Side-chain edits in a nanobody designed against a cupin domain protein

The target was an (S)-ureidoglycine aminohydrolase cupin domain-containing protein from Gammaproteobacteria.

Target sequence: MKLVETQDVNAYEPPAHFGVSCVKIQGEETGLTKFWQGLSTFEADGGADWQYGAGTFGAETEKTYFVVEGEITVENEAGEQFVAGPQASISMLPNEKRKMWVSGGSKAVVLVTITAPNA

Starting nanobody, numbered sequentially and not by an antibody scheme: EVQLVESGGRLVRTGGSLRLSCAASGSTSSIATSGWFRQAPGKEREVVALIDLIELMTWHADFVKGRFTISRDNAKNTVYLQMNSLKPEDTAVYYCAAALFGEKDYYWGQGTQVTVSS

Predicted complex (target, then binder):
């Protein structure tokens, strides 16, 4: 059992993401073998460009966004847009190509959960 | 385009250690995930370890946990596999793989042979 305080974790900026600060809070380092958890803080003009899952190996992973604060929009390859505010959750299946951006005019905070490869 | 070159594979004794390297060149700023796979004669290629830059996570297959460690040197665009407590069952060709952001296909190295003798 591991408690992680987000202020104790160094932030990073993922590839092809913009206007975001991410912290990894739970995963292999805390003894999890089946999924990982991170917290992403997006500036009002922040987002992520087109991607599958968690990169290439994301063809084998499932991902969710849970909106803690603010509003985001996620667009899939078919052009469908999903607008999510606080307490909304969006699932992304392994081969669902998607992009996202902040759409509420202020910062957004998103809890990200991702399955481990071959979990 | 990304090109991957593995190095460091050789013959080692049971219980020994070895470090593999994978140097990436080309469009390396677009790499989202890197990993090591292996293939023994007559077996399917299997994932050994992954390092993901999007979620900043490492993952190791159960059969290597506690023995192998994946790492990355961002300045050199190089991914490593530190292999400790080697067993004859670890004998295989080890392949480096990388995936670019927004792409489905893997880029593969040519492989490096690791042989663990009794």
């Amino acid at each position: 059992m591991k408690l992680v305080e987000t202020q104790d974790v160094n932030a990073y900026e993922p590839p092809a993401h913009f206007g975001v600060s991410c912290v990894k809070i739970q995963g292999e380092e805390t003894g999890l073998t089946k999924f990982w958890q991170g917290l992403s803080t997006f500036e009002a003009d922040g987002g992520a460009d087109w991607q599958y899952g968690a990169g290439t190996f994301g063809a084998e992973t499932e991902k969710t966004y849970f909106v803690v604060e603010g509003e985001i929009t996620v667009e899939n390859e078919a052009g469908e847009q999903f607008v999510a505010g606080p307490q909304a959750s969006i699932s992304m299946l392994p081969n669902e190509k998607r992009k996202m951006w902040v759409s509420g005019g202020s910062k957004a905070v998103v809890l990200v959960t991702i399955t481990a490869p071959n979990a | 385009e990304v090109q991957l070159v593995e190095s460091g594979g050789r013959l080692v004794r049971t219980g020994g250690s070895l470090r593999l390297s994978c140097a990436a060149s080309g469009s390396t700023s677009s790499i989202a995930t890197s990993g090591w796979f292996r293939q023994a004669p007559g077996k399917e290629r299997e994932v050994v370890a992954l390092i993901d830059l999007i979620e900043l996570m490492t993952w190791h297959a159960d059969f290597v946990k506690g023995r192998f460690t994946i790492s990355r040197d961002n300045a050199k665009n190089t991914v490593y596999l530190q292999m400790n407590s080697l067993k004859p069952e670890d004998t295989a060709v080890y392949y480096c793989a990388a995936a670019l952001f927004g792409e489905k296909d893997y880029y593969w190295g040519q492989g490096t042979q690791v042989t663990v003798s009794s």

All structures and outcomes described here were computed predictions, untested by experiment.

The first variant made four edits to the nanobody: S29W, L56E, M57H and F101A. S29 in CDR1 had no stable partner. In CDR2, L56 lay against target Y12 and made a backbone hydrogen bond to target K24, while M57 touched target K24 and W36. F101 in CDR3 covered target P15 to H17 and D49 to Q51. Here the edits together raised predicted binding, and the variant became the template, the design on which further edits were made. W29 lay against target A16 and H17, its backbone hydrogen-bonded to that of A16. E56 kept the leucine's contacts, H57 kept target W36, and A101 gave up most of the phenylalanine's packing. The new CDR1 contact may have offset that loss, but this variant alone could not assign credit.

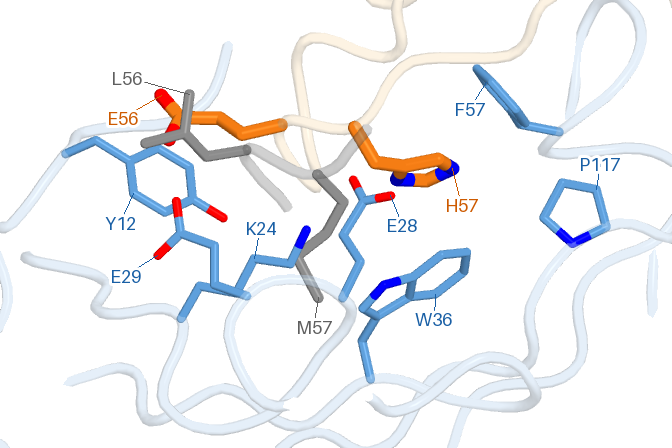
Binder edits M57H and L56E near target Y12, K24 and W36, with old side chains gray, new ones orange and target residues blue. In every panel, a dashed line is a polar contact in that particular model; a bond that most other predictions lack is treated as absent in the text.

L53P replaced a CDR2 leucine that rested on target P15. With this edit, the binder was predicted to bind much less avidly, and the template was retained. No reliable bound arrangement emerged, so there were no new contacts to examine. Proline has less reach than leucine and restricts the backbone, and either property could have disturbed the fit against target P15.

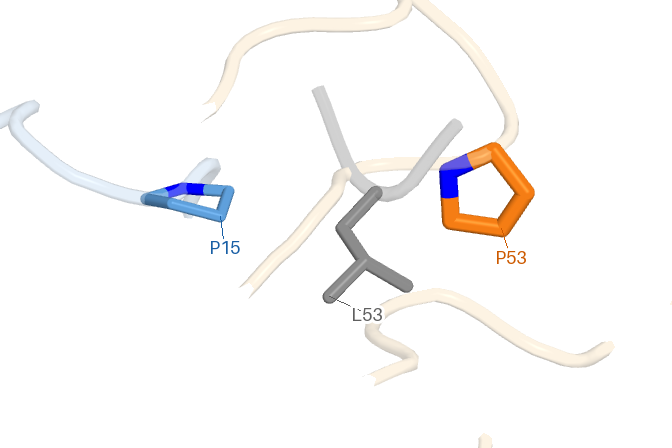
Binder edit L53P beside target P15.

The next variant combined T33Y, L53P, I54V and E103D. In the template, T33 grazed target F57, L53 met target P15, and E103 grazed target Y52. I54 touched target P14 and P15 and made a backbone hydrogen bond to target Y12. The combination seemed to hurt predicted binding severely and was dropped. The nanobody again could not be placed with confidence. Since L53P had done as much by itself, little could be learned about the other edits.

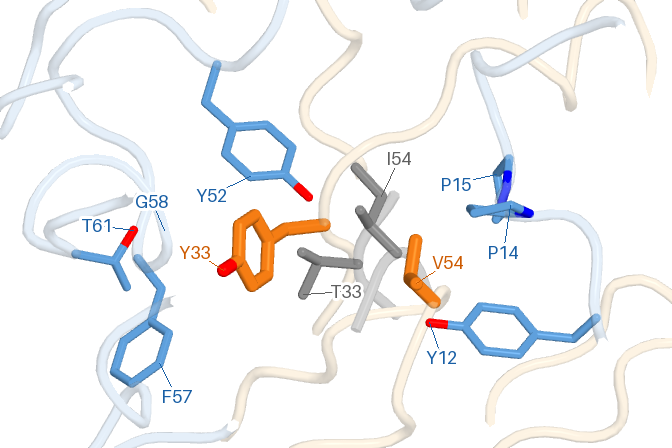
Binder edits I54V and T33Y with target Y12, P14, P15 and F57.

A99Q lengthened a CDR3 alanine that had no consistent contact in the template. Here the edit raised predicted binding, and it was carried forward. Q99 lay against target T56 and hydrogen-bonded to the backbone of target G55 and F57. Elsewhere, binder D52 gained a hydrogen bond to target Y52, binder H57 reached target P117, and binder K104 moved from target Y52 to G55. Glutamine probably suited the site because it was long enough to bring an amide, which can both donate and accept hydrogen bonds, to the main chain of this target loop.

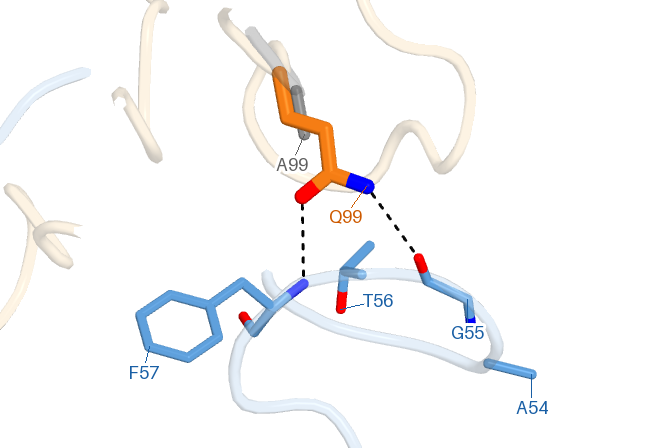
Binder edit A99Q with target A54, G55, T56 and F57.

L50T altered a CDR2 leucine that lay against target F57. With threonine there, the binder was expected to bind far less avidly, and the leucine stayed. T50 still touched target F57, but the ring's other neighbors changed: binder D52 and W59 lost contact with it, while binder F37 and Y106 gained contact. A shorter, more polar side chain probably supported the ring less well, and the added contacts did not compensate.

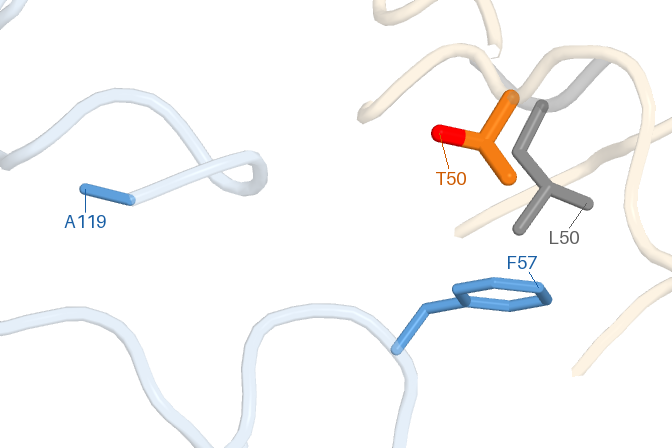
Binder edit L50T with target F57 and A119.

L50Y, D52L, H57M and A101L were made together. Binder L50 and D52 both touched target F57, and D52 also hydrogen-bonded to target Y52. H57 lay against target W36 and P117, and A101 only brushed target A16 and W50. The set seemed to hurt modelled binding and was not kept. Yet each new residue reached more of the target: Y50 added P117 and a hydrogen bond to E60, L52 added G58 and P117, M57 added I114 and A116, and L101 settled on A16 and D49 to Q51. Losing the aspartate's hydrogen bond, along with the contact of binder W59 with target F57 and A119, may have outweighed these gains.

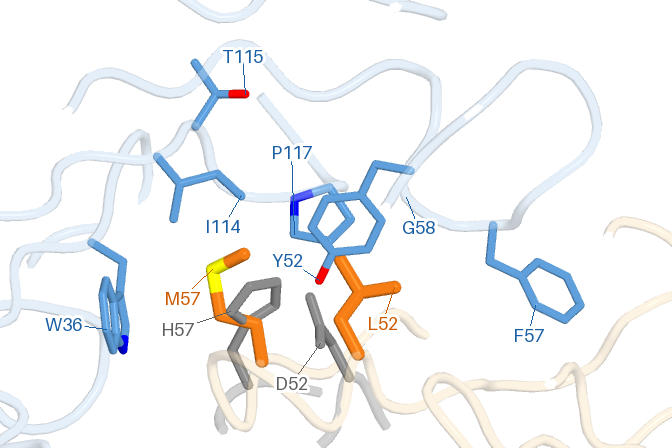
Binder edits H57M and D52L with target W36, Y52, F57 and P117.

L53V exchanged the binder leucine on target P15 for a smaller hydrophobic residue. Here the edit lowered predicted binding sharply, and the template stood. No dependable complex was obtained. Valine and proline had now fared alike, which suggested that hydrophobicity was not enough and that leucine's length and shape mattered.

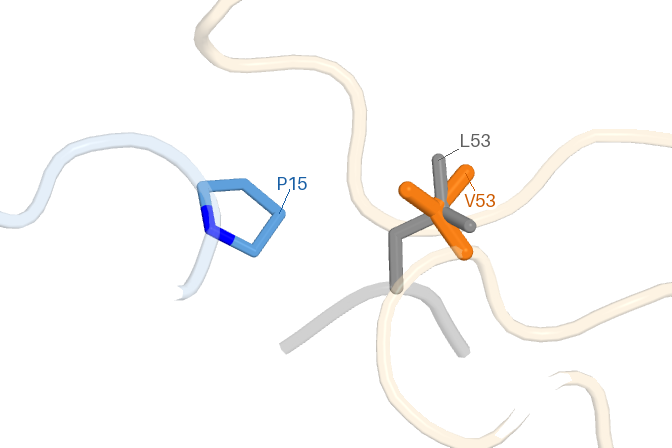
Binder edit L53V beside target P15.

H57E replaced the binder histidine that lay against target W36 and P117. With glutamate, the binder was predicted to bind much less avidly, so the histidine remained. The bound position was too uncertain for contacts to be read. A carboxylate was plausibly a poor substitute for a ring against the largely nonpolar surfaces of tryptophan and proline.

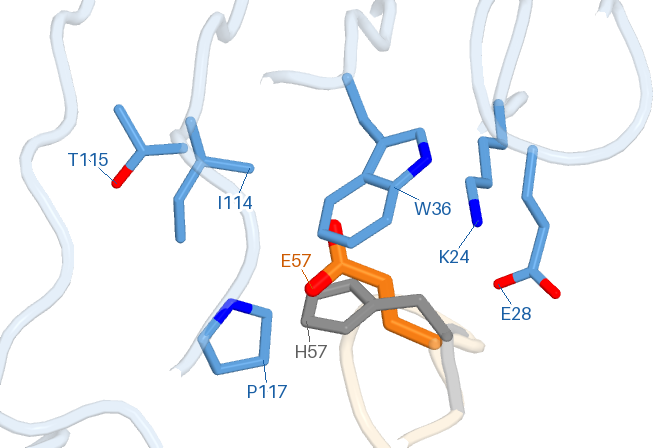
Binder edit H57E, overlaid on the template's pose, with target K24, E28, W36 and P117.

Another variant carried I31V, E56G, W59I and Q99Y. Binder I31 brushed target P15, E56 engaged target Y12 and K24, W59 lay on target F57 and A119, and Q99 held the target loop from G55 to F57. These edits seemed to do great harm to predicted binding and were discarded. The nanobody had no well-defined placement. Several established contacts had been altered at once, so no single edit could be blamed.

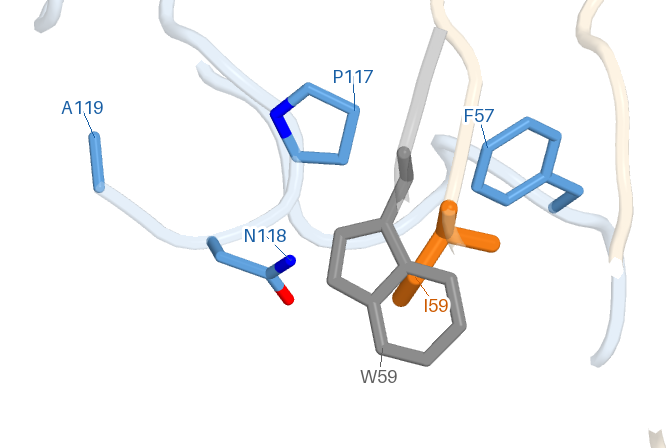
Binder edit W59I with target F57, P117, N118 and A119.

L50H put an imidazole in place of the binder leucine on target F57. Here the edit lowered predicted binding, and it was not adopted. H50 still met target F57, but binder D52 no longer did, and binder W59 shifted from target A119 to N118. As with threonine, a more polar residue of different shape appeared to unsettle the packing around the ring.

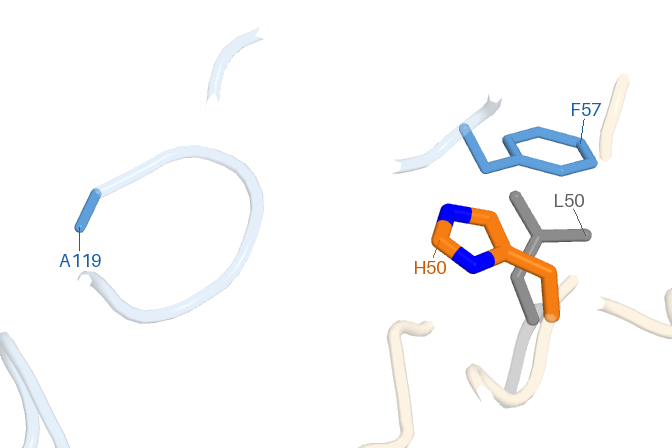
Binder edit L50H with target F57 and A119.

H57D, W59L, G102L and E103R came next. Binder H57 touched target W36 and P117, W59 touched target F57 and A119, G102 made a backbone hydrogen bond to target K97, and E103 grazed target T56. With these edits, the binder was expected to bind far less avidly, and the template was unchanged. No trustworthy complex was available to explain the result. An acid at binder position 57 recalled H57E, although any of the other edits could have contributed.

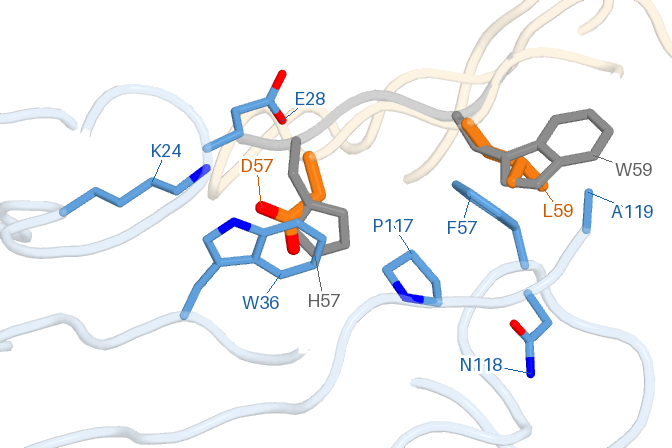
Binder edits H57D and W59L, overlaid on the template's pose, with target W36, F57, P117 and A119.

W59Y changed only the CDR2 tryptophan that spanned target F57 and A119. The edit seemed to hurt computed binding badly, and tryptophan was kept. Y59 still lay on target F57 but no longer reached A119. The larger indole probably bridged the F57 loop and the target's C-terminal end in a way that a single ring could not.

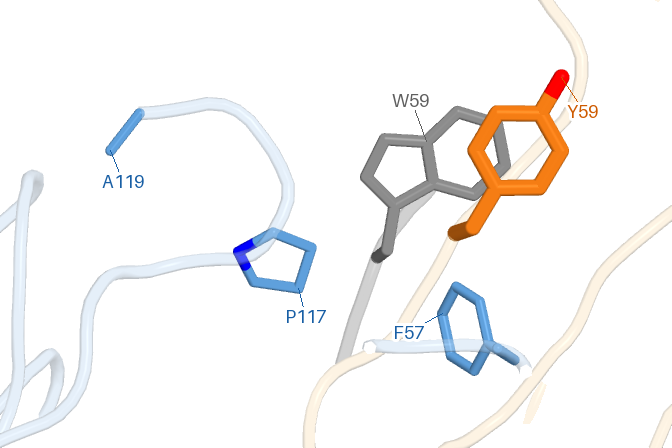
Binder edit W59Y with target F57, P117 and A119.

S30D, L50I, I54A and T58R were then combined. Binder S30 lightly touched target P15 and A16, L50 met target F57, and T58 grazed target E28. I54 rested on target P15 and made its backbone hydrogen bond to target Y12. Here the edits lowered predicted binding, and none was retained. D30 lay against target A16, I50 stayed on target F57, and R58 hardly engaged target E28 despite their opposite charges. A54 kept the backbone bond but lost target P15, and binder D52 lost its hydrogen bond to target Y52. These losses were plausible causes, though neither was isolated.

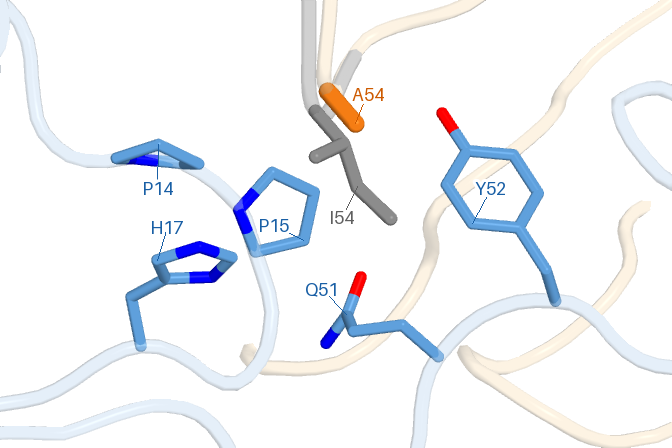
Binder edit I54A with target P14, P15, Q51 and Y52.

Q99T shortened the binder glutamine that touched target T56 and bonded to the backbone of target G55 and F57. With threonine, the binder was predicted to bind less avidly, and Q99 stayed. T99 only skimmed that loop, and the bond from binder D52 to target Y52 disappeared. New hydrogen bonds from binder G102 and Y106 to the backbone of target W50 and G58, respectively, did not make up the difference. The position apparently needed reach as well as polarity.

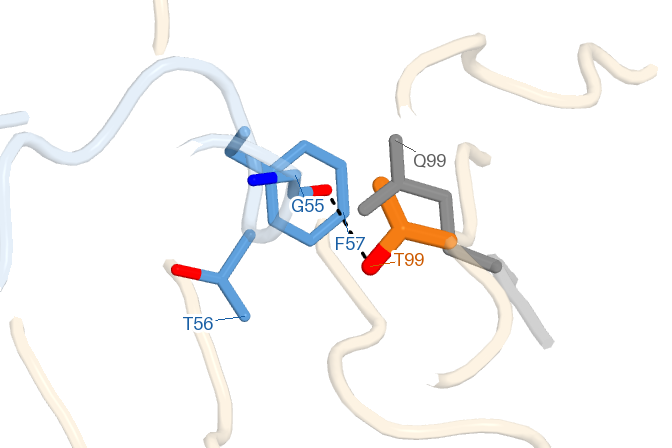
Binder edit Q99T with target G55, T56 and F57.

T33A trimmed a CDR1 threonine that by now lay against target F57. The edit seemed to help predicted binding, and the variant became the template. A33 kept that contact, while binder I54 gained target Y52 and binder W59 gained target N118. A small nonpolar side chain may have let the ring and the surrounding surfaces settle more closely.

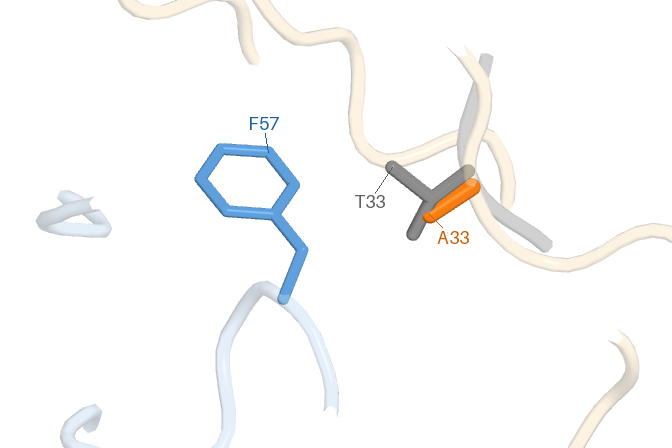
Binder edit T33A beside target F57.

W29S restored the starting serine in place of the binder tryptophan, which lay on target A16 and H17 and hydrogen-bonded to the backbone of both. Here the reversal lowered predicted binding, and W29 was retained. S29 kept the backbone bond to target A16 but lost the packing and the bond to H17. This isolated one edit of the first variant and suggested that the indole itself contributed.

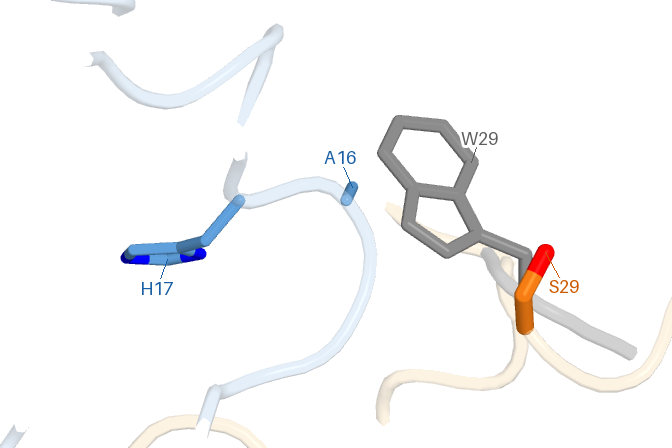
Binder edit W29S with target A16 and H17.

The best design overall carried S29W, T33A, L56E, M57H, A99Q and F101A. It was predicted to bind far better than the starting nanobody, and its interface was modelled with confidence.

Final sequence: EVQLVESGGRLVRTGGSLRLSCAASGSTWSIAASGWFRQAPGKEREVVALIDLIEEHTWHADFVKGRFTISRDNAKNTVYLQMNSLKPEDTAVYYCAAQLAGEKDYYWGQGTQVTVSS

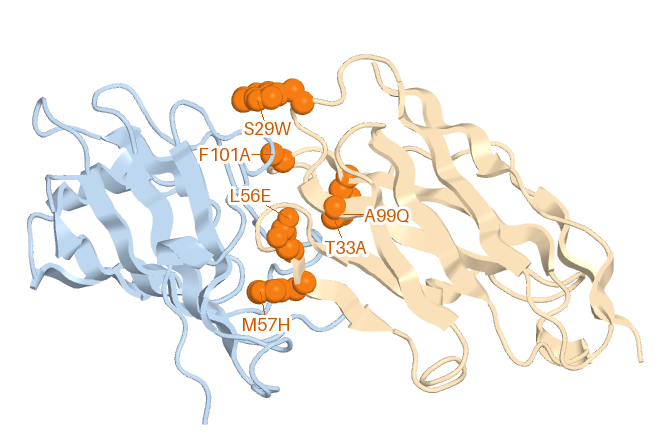
The whole final complex, with the target pale blue, the binder pale orange and side chains that differ from the start as orange spheres.

The predictions favored a binder that fitted closely around target F57, with a small alanine at binder position 33, leucine at 50, a tryptophan at 59 extending to target N118 and A119, and a glutamine at 99 reaching the loop's backbone. The hydrogen bond from binder D52 to target Y52 accompanied the better designs, though it was never tested alone. Along target P15 to H17, the predictions favored a full-length leucine at binder position 53 and tryptophan at 29, with I54 packing alongside. Against target W36 and P117, they preferred histidine to an acid at binder position 57. The salt bridge from binder E55 to target K63 was present at both start and finish, but was not probed.

The predictions disfavored polar replacements at binder position 50, a negative charge at 57, and smaller side chains at 29, 53, 59 and 99, even in exchanges as conservative as leucine to valine or tryptophan to tyrosine. They also did not reward broader contact when it came with disruption of the arrangement around target F57.